Student: The target is Carrier domain-containing protein, with this sequence: MNITDTAELTRLITGYYRETLGDDTLDATSDFFEAGGDSLAAFQIVHRLQELLDAEIAVALVFTYPSPAELAEVVVDDLSLAPASA

The starting binder is: MLKVPISEENFRVIVRLYGIAFKEAIENGEEPGKEVLEALKKGDVEKLAELMGVEFDESAGIPEEEAERIAEENKDNPSKAMRLIFRKVRDAQ

A model of the two together, with the target as the first chain:
Amino acid sequence: MNITDTAELTRLITGYYRETLGDDTLDATSDFFEAGGDSLAAFQIVHRLQELLDAEIAVALVFTYPSPAELAEVVVDDLSLAPASA
Amino acid sequence: MLKVPISEENFRVIVRLYGIAFKEAIENGEEPGKEVLEALKKGDVEKLAELMGVEFDESAGIPEEEAERIAEENKDNPSKAMRLIFRKVRDAQ
Repeated sequence: MNITDTAELTRLITGYYRETLGDDTLDATSDFFEAGGDSLAAFQIVHRLQELLDAEIAVALVFTYPSPAELAEVVVDDLSLAPASA
Repeated sequence: MLKVPISEENFRVIVRLYGIAFKEAIENGEEPGKEVLEALKKGDVEKLAELMGVEFDESAGIPEEEAERIAEENKDNPSKAMRLIFRKVRDAQ
């Protein structure tokens, strides 16, 4: 499945956060680590994203962009191959 | 794969925090990945950078004293400390 819609990926990541942390109150602005996530749970989020997107996703992105909305945006930008300053 | 730029000095603080979080995960019955476990045991900073998707960039850092202060102030929650350092490095860009 090719996901290029940030809003759709945001909803999917929000669901992953809820399932991984067992907290149905989390939303697109919830910080994974403020919600009780830890570094190992972050690898679980990345694993699910890689399976969904069939692409390699850096775990450091979860630390740098810890809310579903932030993470979704940077991942969609990466997958759409938008030019990035290297 | 998009990589997160960070100075090597700042990332060495991240590695130390990750080692603490790893010990806590084992105590809580969680199992970290084998590659991460081996890299932490060896102190293989470059392998850990590869595993986390980090690229060393000396212009993408915060002062070492600030990174160390964040680590010390949050030593009871190393995952939070890691997030704070990554976020501050991002925001300093």

All structures and binding effects discussed here come from a structure prediction model, not from laboratory measurement.

The first trial is L2I, in a binder loop where the leucine touches the target's L61 and D78. What happens?

Tutor: Predicted binding is unchanged, so the starting design remains the incumbent, the best so far and the basis for the next trial. Isoleucine keeps the D78 contact and loses L61, suggesting that a similarly bulky side chain can serve without fitting identically.

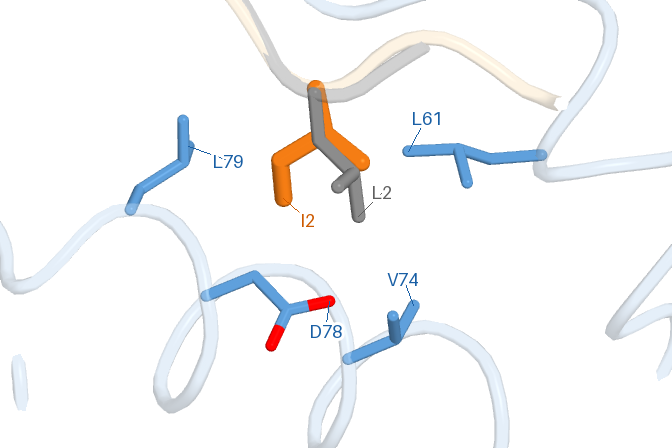
L2I beside target L61, V74, D78 and L79, with the old side chain gray, the new one orange and target residues blue. Here and below, any dashes link polar atoms that lie close in one sampled model; the discussion ignores those that don't recur across predictions.

Student: What about F86I? In binder helix 5, this phenylalanine rests against the target's A60, F63 and T64.

Tutor: The substitution is predicted to destabilize the complex. No reliable binding arrangement emerges, so the new contacts are unknown. A shorter, branched side chain probably cannot cover the surface that the flat ring does.

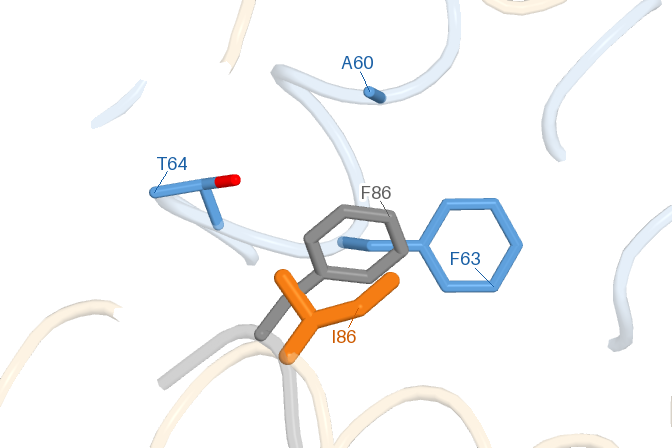
F86I with target A60, F63 and T64.

Student: Binder loop residue E30 touches the target's L40 and lies near its D38, another negative charge. How does E30N fare?

Tutor: It is computed to be about neutral. Asparagine removes the charge and only grazes L40. Either the repulsion matters little, or relieving it is offset by the lighter contact.

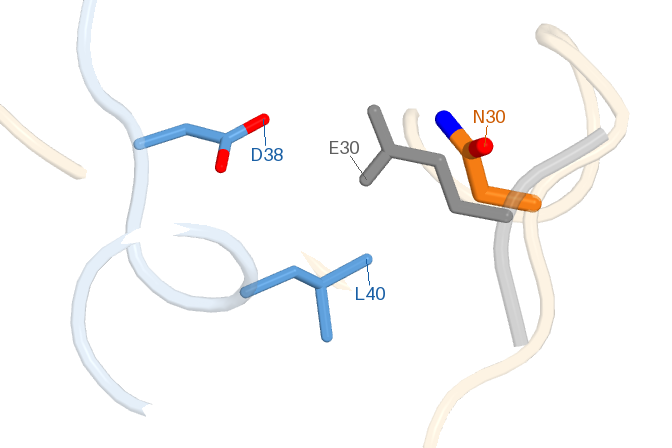
E30N near target D38 and L40.

Student: Next, S79H and F86M come together in binder helix 5. S79 touches the target's F33 and D38 and hydrogen-bonds to its S39 backbone, while F86 covers target A60, F63 and T64. What is the result?

Tutor: The pair is strongly disfavored by the calculation, and the binder cannot be placed with confidence. Histidine may crowd the serine's site, and methionine may replace the ring poorly, but this trial cannot separate their effects.

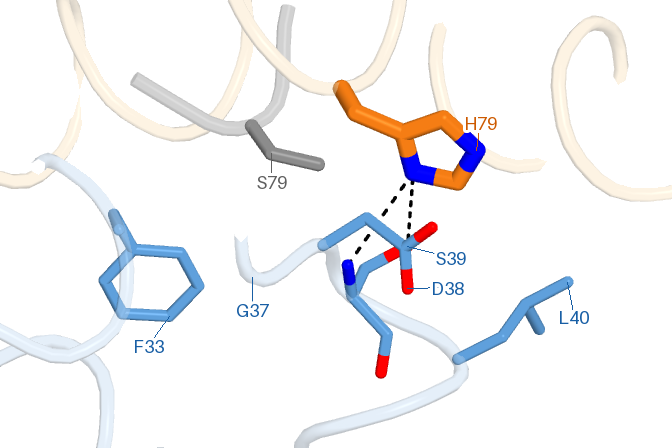
S79H among target F33, G37, D38, S39 and L40.

Student: Also in helix 5, R90 contacts the target's T64 and Y65, hydrogen-bonds to the T64 backbone and forms a salt bridge with target E70. What does R90P do?

Tutor: It is predicted to weaken binding. Proline makes no lasting target contact, although binder L2 gains a backbone hydrogen bond to target D78. Losing arginine's interactions is a likely cause, and proline may also distort the helix.

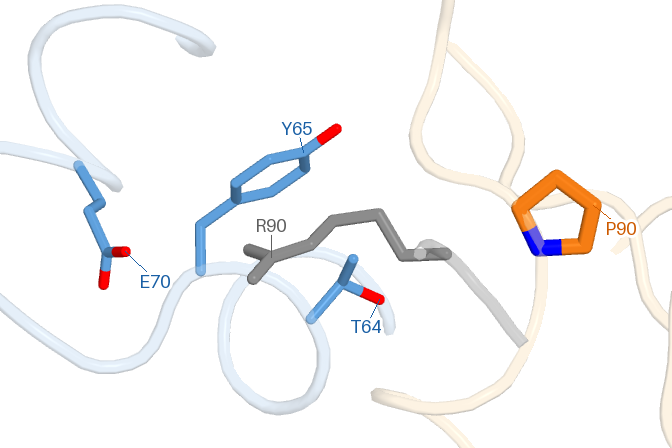
R90P with target T64, Y65 and E70.

Student: And L2P, replacing the binder leucine that meets target L61 and D78?

Tutor: Predicted binding is greatly reduced, with no dependable structure to inspect. Proline restricts the backbone and lacks an amide hydrogen, so it may keep this loop from lying properly along the target.

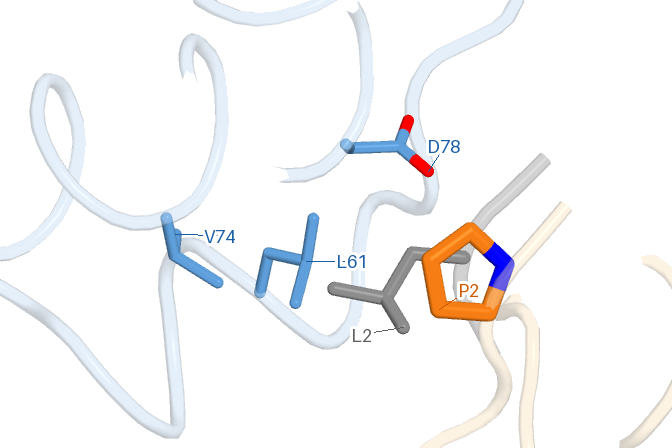
L2P beside target L61, V74 and D78.

Student: L2A shortens that same side chain next to target L61 and D78. How does it compare with the incumbent?

Tutor: It is computed to be unfavorable, and the binder's placement is uncertain. Since isoleucine is tolerated, alanine's methyl group probably offers too little nonpolar surface.

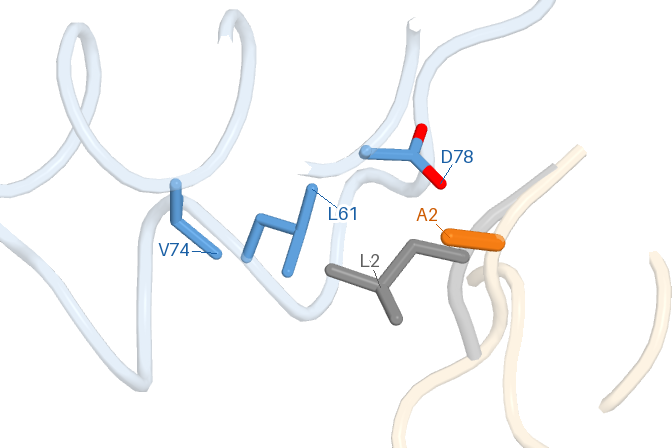
L2A beside target L61, V74 and D78.

Student: In binder helix 3, L51 only brushes the target's F43. What comes of L51V?

Tutor: Predicted binding stays about the same. Valine settles against F43 and binder L2 gains a backbone hydrogen bond to target D78, while binder P32 loses contact with target L40. These shifts may cancel or may simply be minor.

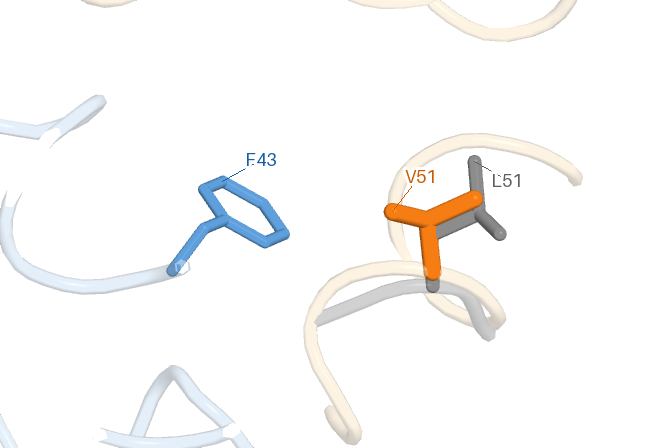
L51V with target F43.

Student: What about S79D, at the binder serine that touches target F33 and D38 and bonds to the S39 backbone?

Tutor: The calculation has no real preference. Aspartate keeps that bond, touches D38 and S39, and adds a hydrogen bond to S39. The F33 contact disappears, as does that of binder P32 with target L40. A compact hydrogen-bonding group seems acceptable here, even a negatively charged one.

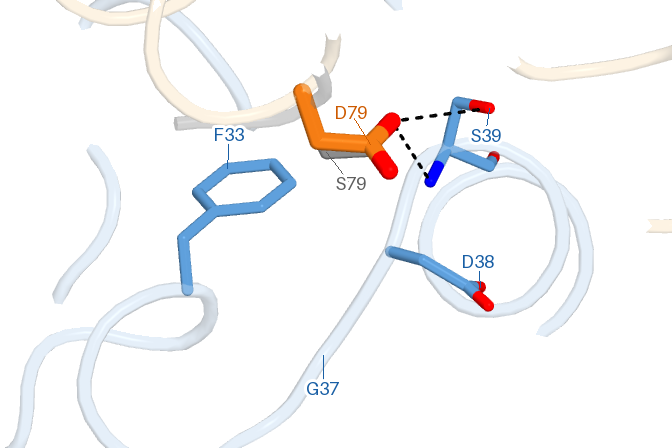
S79D among target F33, G37, D38 and S39.

Student: Now F86M comes alone, replacing the binder's ring over target A60, F63 and T64. What is predicted?

Tutor: It is predicted to destabilize the complex, and no trustworthy arrangement results. Both methionine and isoleucine fall short, suggesting that ring shape matters beyond hydrophobicity. The larger loss in the earlier pair implies that S79H adds its own penalty, at least alongside F86M.

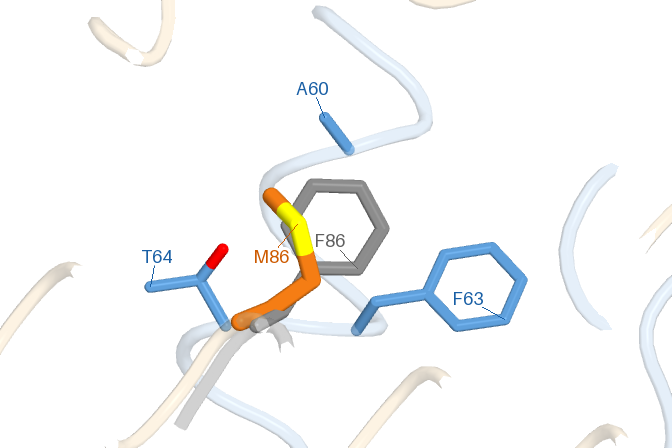
F86M with target A60, F63 and T64.

Student: The next trial combines L2F and F86L. Binder L2 meets target L61 and D78, and binder F86 meets target A60, F63 and T64. How does it go?

Tutor: The combination is computed to be highly unfavorable, leaving the contacts unresolved. Another loss of the ring at position 86 fits the pattern, but neither substitution is isolated, so their shares are unknown.

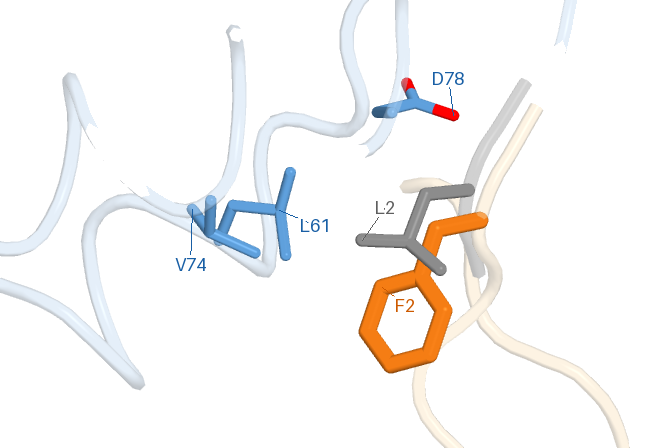
L2F beside target L61, V74 and D78.

Student: M52, in binder helix 3, touches the target's F63 and makes backbone-to-backbone hydrogen bonds with its V59 and A60. What does M52F do?

Tutor: It is predicted to stabilize the complex, and this variant becomes the incumbent. Phenylalanine preserves those interactions and also reaches target F43, so it plausibly fills the space between the target's aromatic rings better. Elsewhere, binder Y18 replaces binder P32 in touching target L40, and binder R87 loses contact with target T64 and P66.

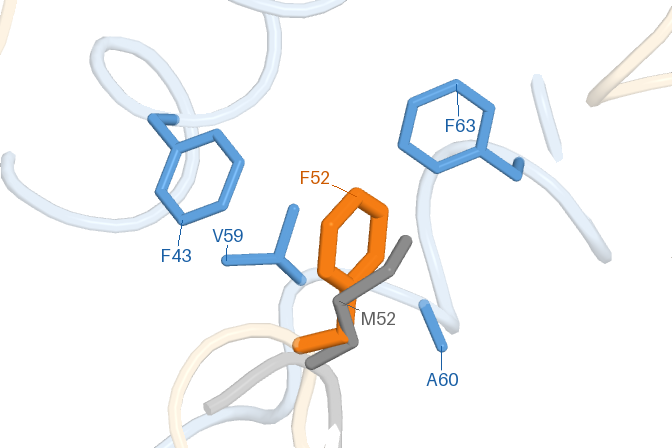
M52F with target F43, V59, A60 and F63.

Student: With F52 carried forward, what about M1V? This binder loop methionine lies along target E56, I57 and A58.

Tutor: Predicted binding is essentially unchanged, so the incumbent keeps methionine. Valine touches only E56, which suggests that the other contacts at this chain end contribute little.

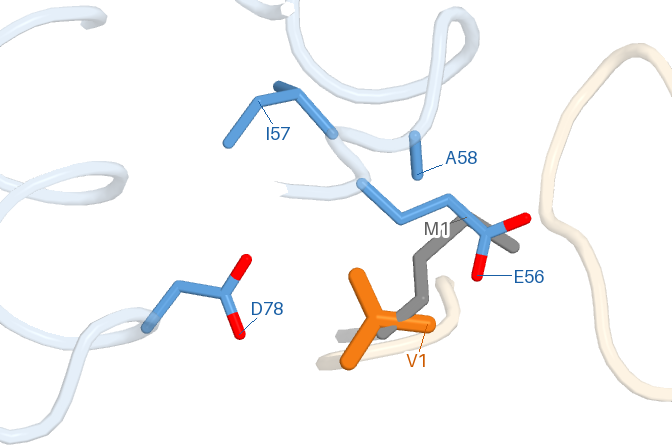
M1V near target E56, I57, A58 and D78.

Student: R83, in binder helix 5, forms salt bridges with target D31 and E34 and touches target F33 and P66. How does R83S fare?

Tutor: Predicted binding is greatly improved, and R83S joins M52F in the incumbent. Serine nestles against target F33 and F63 and hydrogen-bonds to the F63 backbone. Binder R87 now forms a salt bridge with D31, and binder K80 and F86 gain contacts with target E34 and T64, respectively, while binder Y18 leaves target L40. The small side chain may let the helix sit more snugly, with its neighbors engaging the acidic residues.

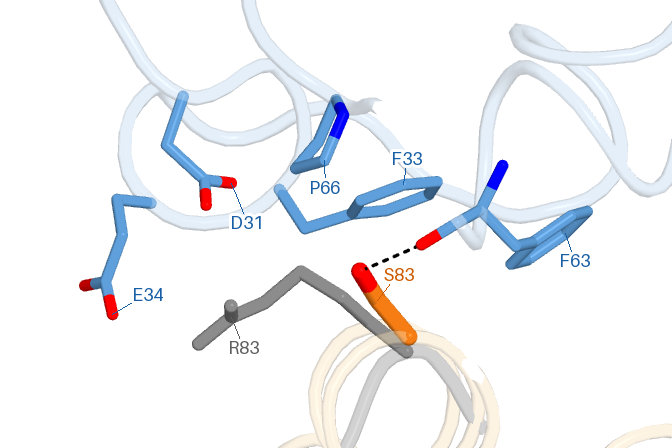
R83S among target D31, F33, E34, F63 and P66.

Student: In this incumbent, L2 touches target L61 and D78 and has a backbone hydrogen bond to D78. What happens with L2Y?

Tutor: It is computed to be about neutral and is not kept. Tyrosine maintains all those interactions, so the site apparently has room for a ring without rewarding it.

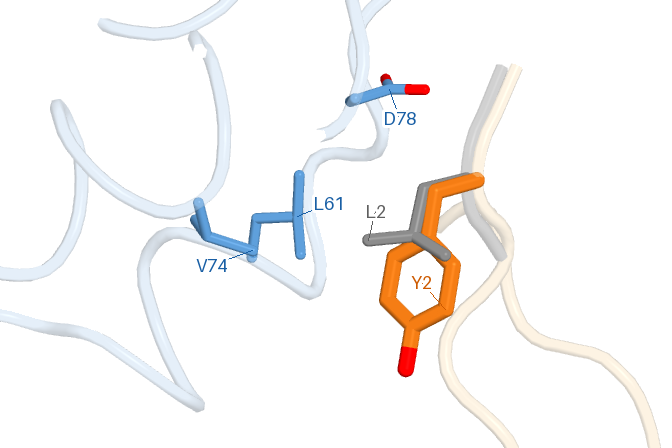
L2Y beside target L61, V74 and D78.

Student: Binder E30 still sits near the like charge of target D38. What about E30S?

Tutor: Predicted binding hardly moves, and E30 stays. Serine makes only glancing contact with target L40. As neither uncharged replacement helps, the repulsion is probably not a major cost.

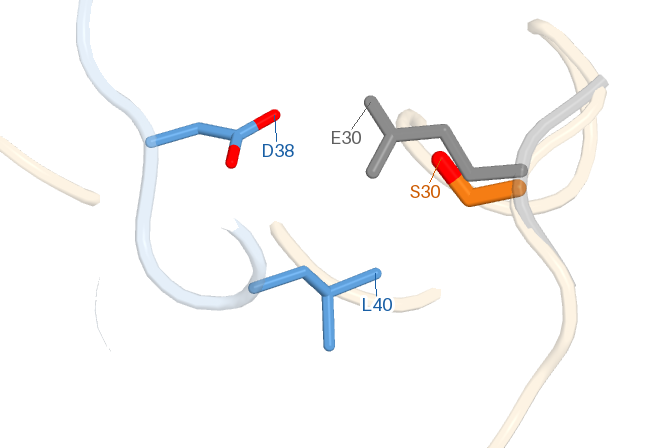
E30S near target D38 and L40.

Student: Next come M1S and A21F together. Binder M1 lies along target E56, I57 and A58, while A21, in binder helix 1, just brushes target S39. What is the outcome?

Tutor: The pair is predicted to strengthen binding, and both enter the incumbent. S1 touches only E56, while F21 spreads across target D38, S39 and L40. Binder Y18 loses target F43, and binder A25 loses target L40. The ring's added coverage is a plausible explanation, but neither substitution appears alone, so the gain belongs to the pair.

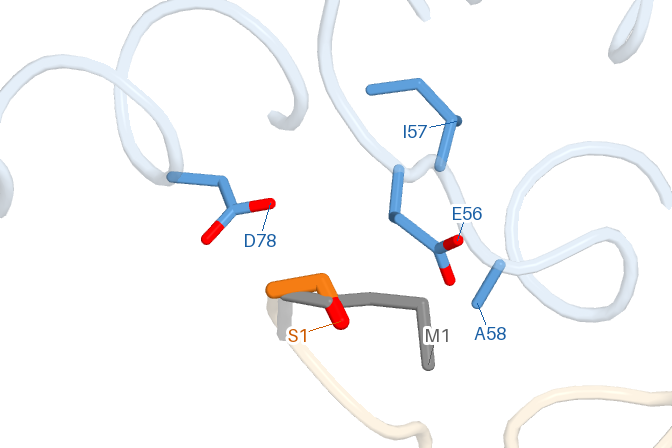
M1S near target E56, I57, A58 and D78.

Student: And S1M with F21R? Binder S1 touches target E56, and binder F21 covers target D38, S39 and L40.

Tutor: This pair is disfavored by the calculation, so the incumbent stands. Methionine regains target I57 and A58. Arginine touches D38 and L40 and forms a salt bridge with D38, but leaves S39. Binder Y18 gains target L40 and F43, binder S79 gains S39, and binder E30 loses L40. An exposed salt bridge may not repay the loss of a broad ring, though the effects are again entangled.

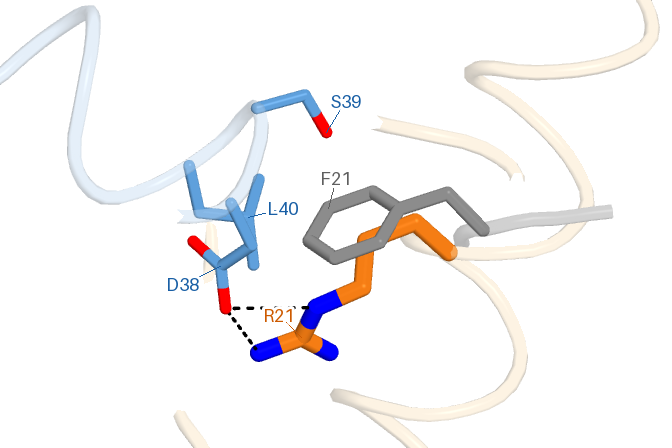
F21R with target D38, S39 and L40.

Student: Which design comes out best overall?

Tutor: The one carrying M1S, A21F, M52F and R83S. Its predicted binding is greatly improved over the start, and its interface is modelled with confidence.

Its sequence is: SLKVPISEENFRVIVRLYGIFFKEAIENGEEPGKEVLEALKKGDVEKLAELFGVEFDESAGIPEEEAERIAEENKDNPSKAMSLIFRKVRDAQ

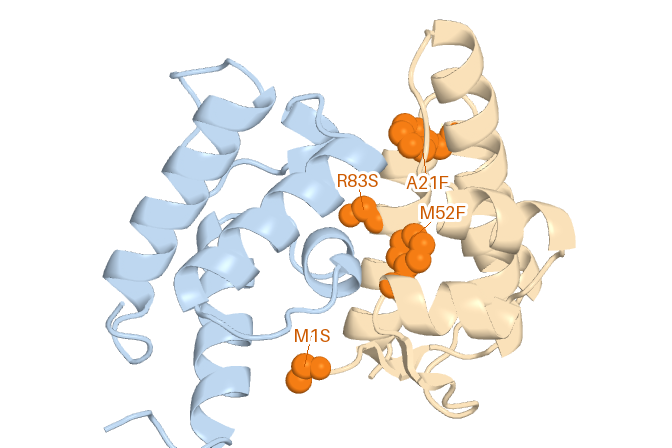
The whole final complex, with the target pale blue, the binder pale orange and the side chains from M1S, A21F, M52F and R83S as orange spheres.

Student: So what does this target want from a binder?

Tutor: The predictions favor aromatic rings around the target's F63. Binder F52 sits there while its backbone bonds to target V59 and A60, and binder F86 covers target A60, F63 and T64. They also favor F21 over target D38, S39 and L40, though that evidence comes only from paired substitutions.

Near target F33, compact polar side chains are preferred: serine at binder position 83, and serine or aspartate at 79, each bonding to the target's backbone. Around them, binder K80, R87 and R90 form salt bridges with target E34, D31 and E70, respectively. Binder position 2 suits a bulky residue such as leucine, isoleucine or tyrosine, whereas positions 1, 30 and 51 are indifferent to the single substitutions tried.

The predictions disfavor proline at binder positions 2 and 90, alanine at 2, nonaromatic replacements at 86 and probably histidine at 79. They also caution against choosing a residue for its salt bridges alone: at 83, a small serine is computed to serve far better than an arginine paired with the target's acidic side chains.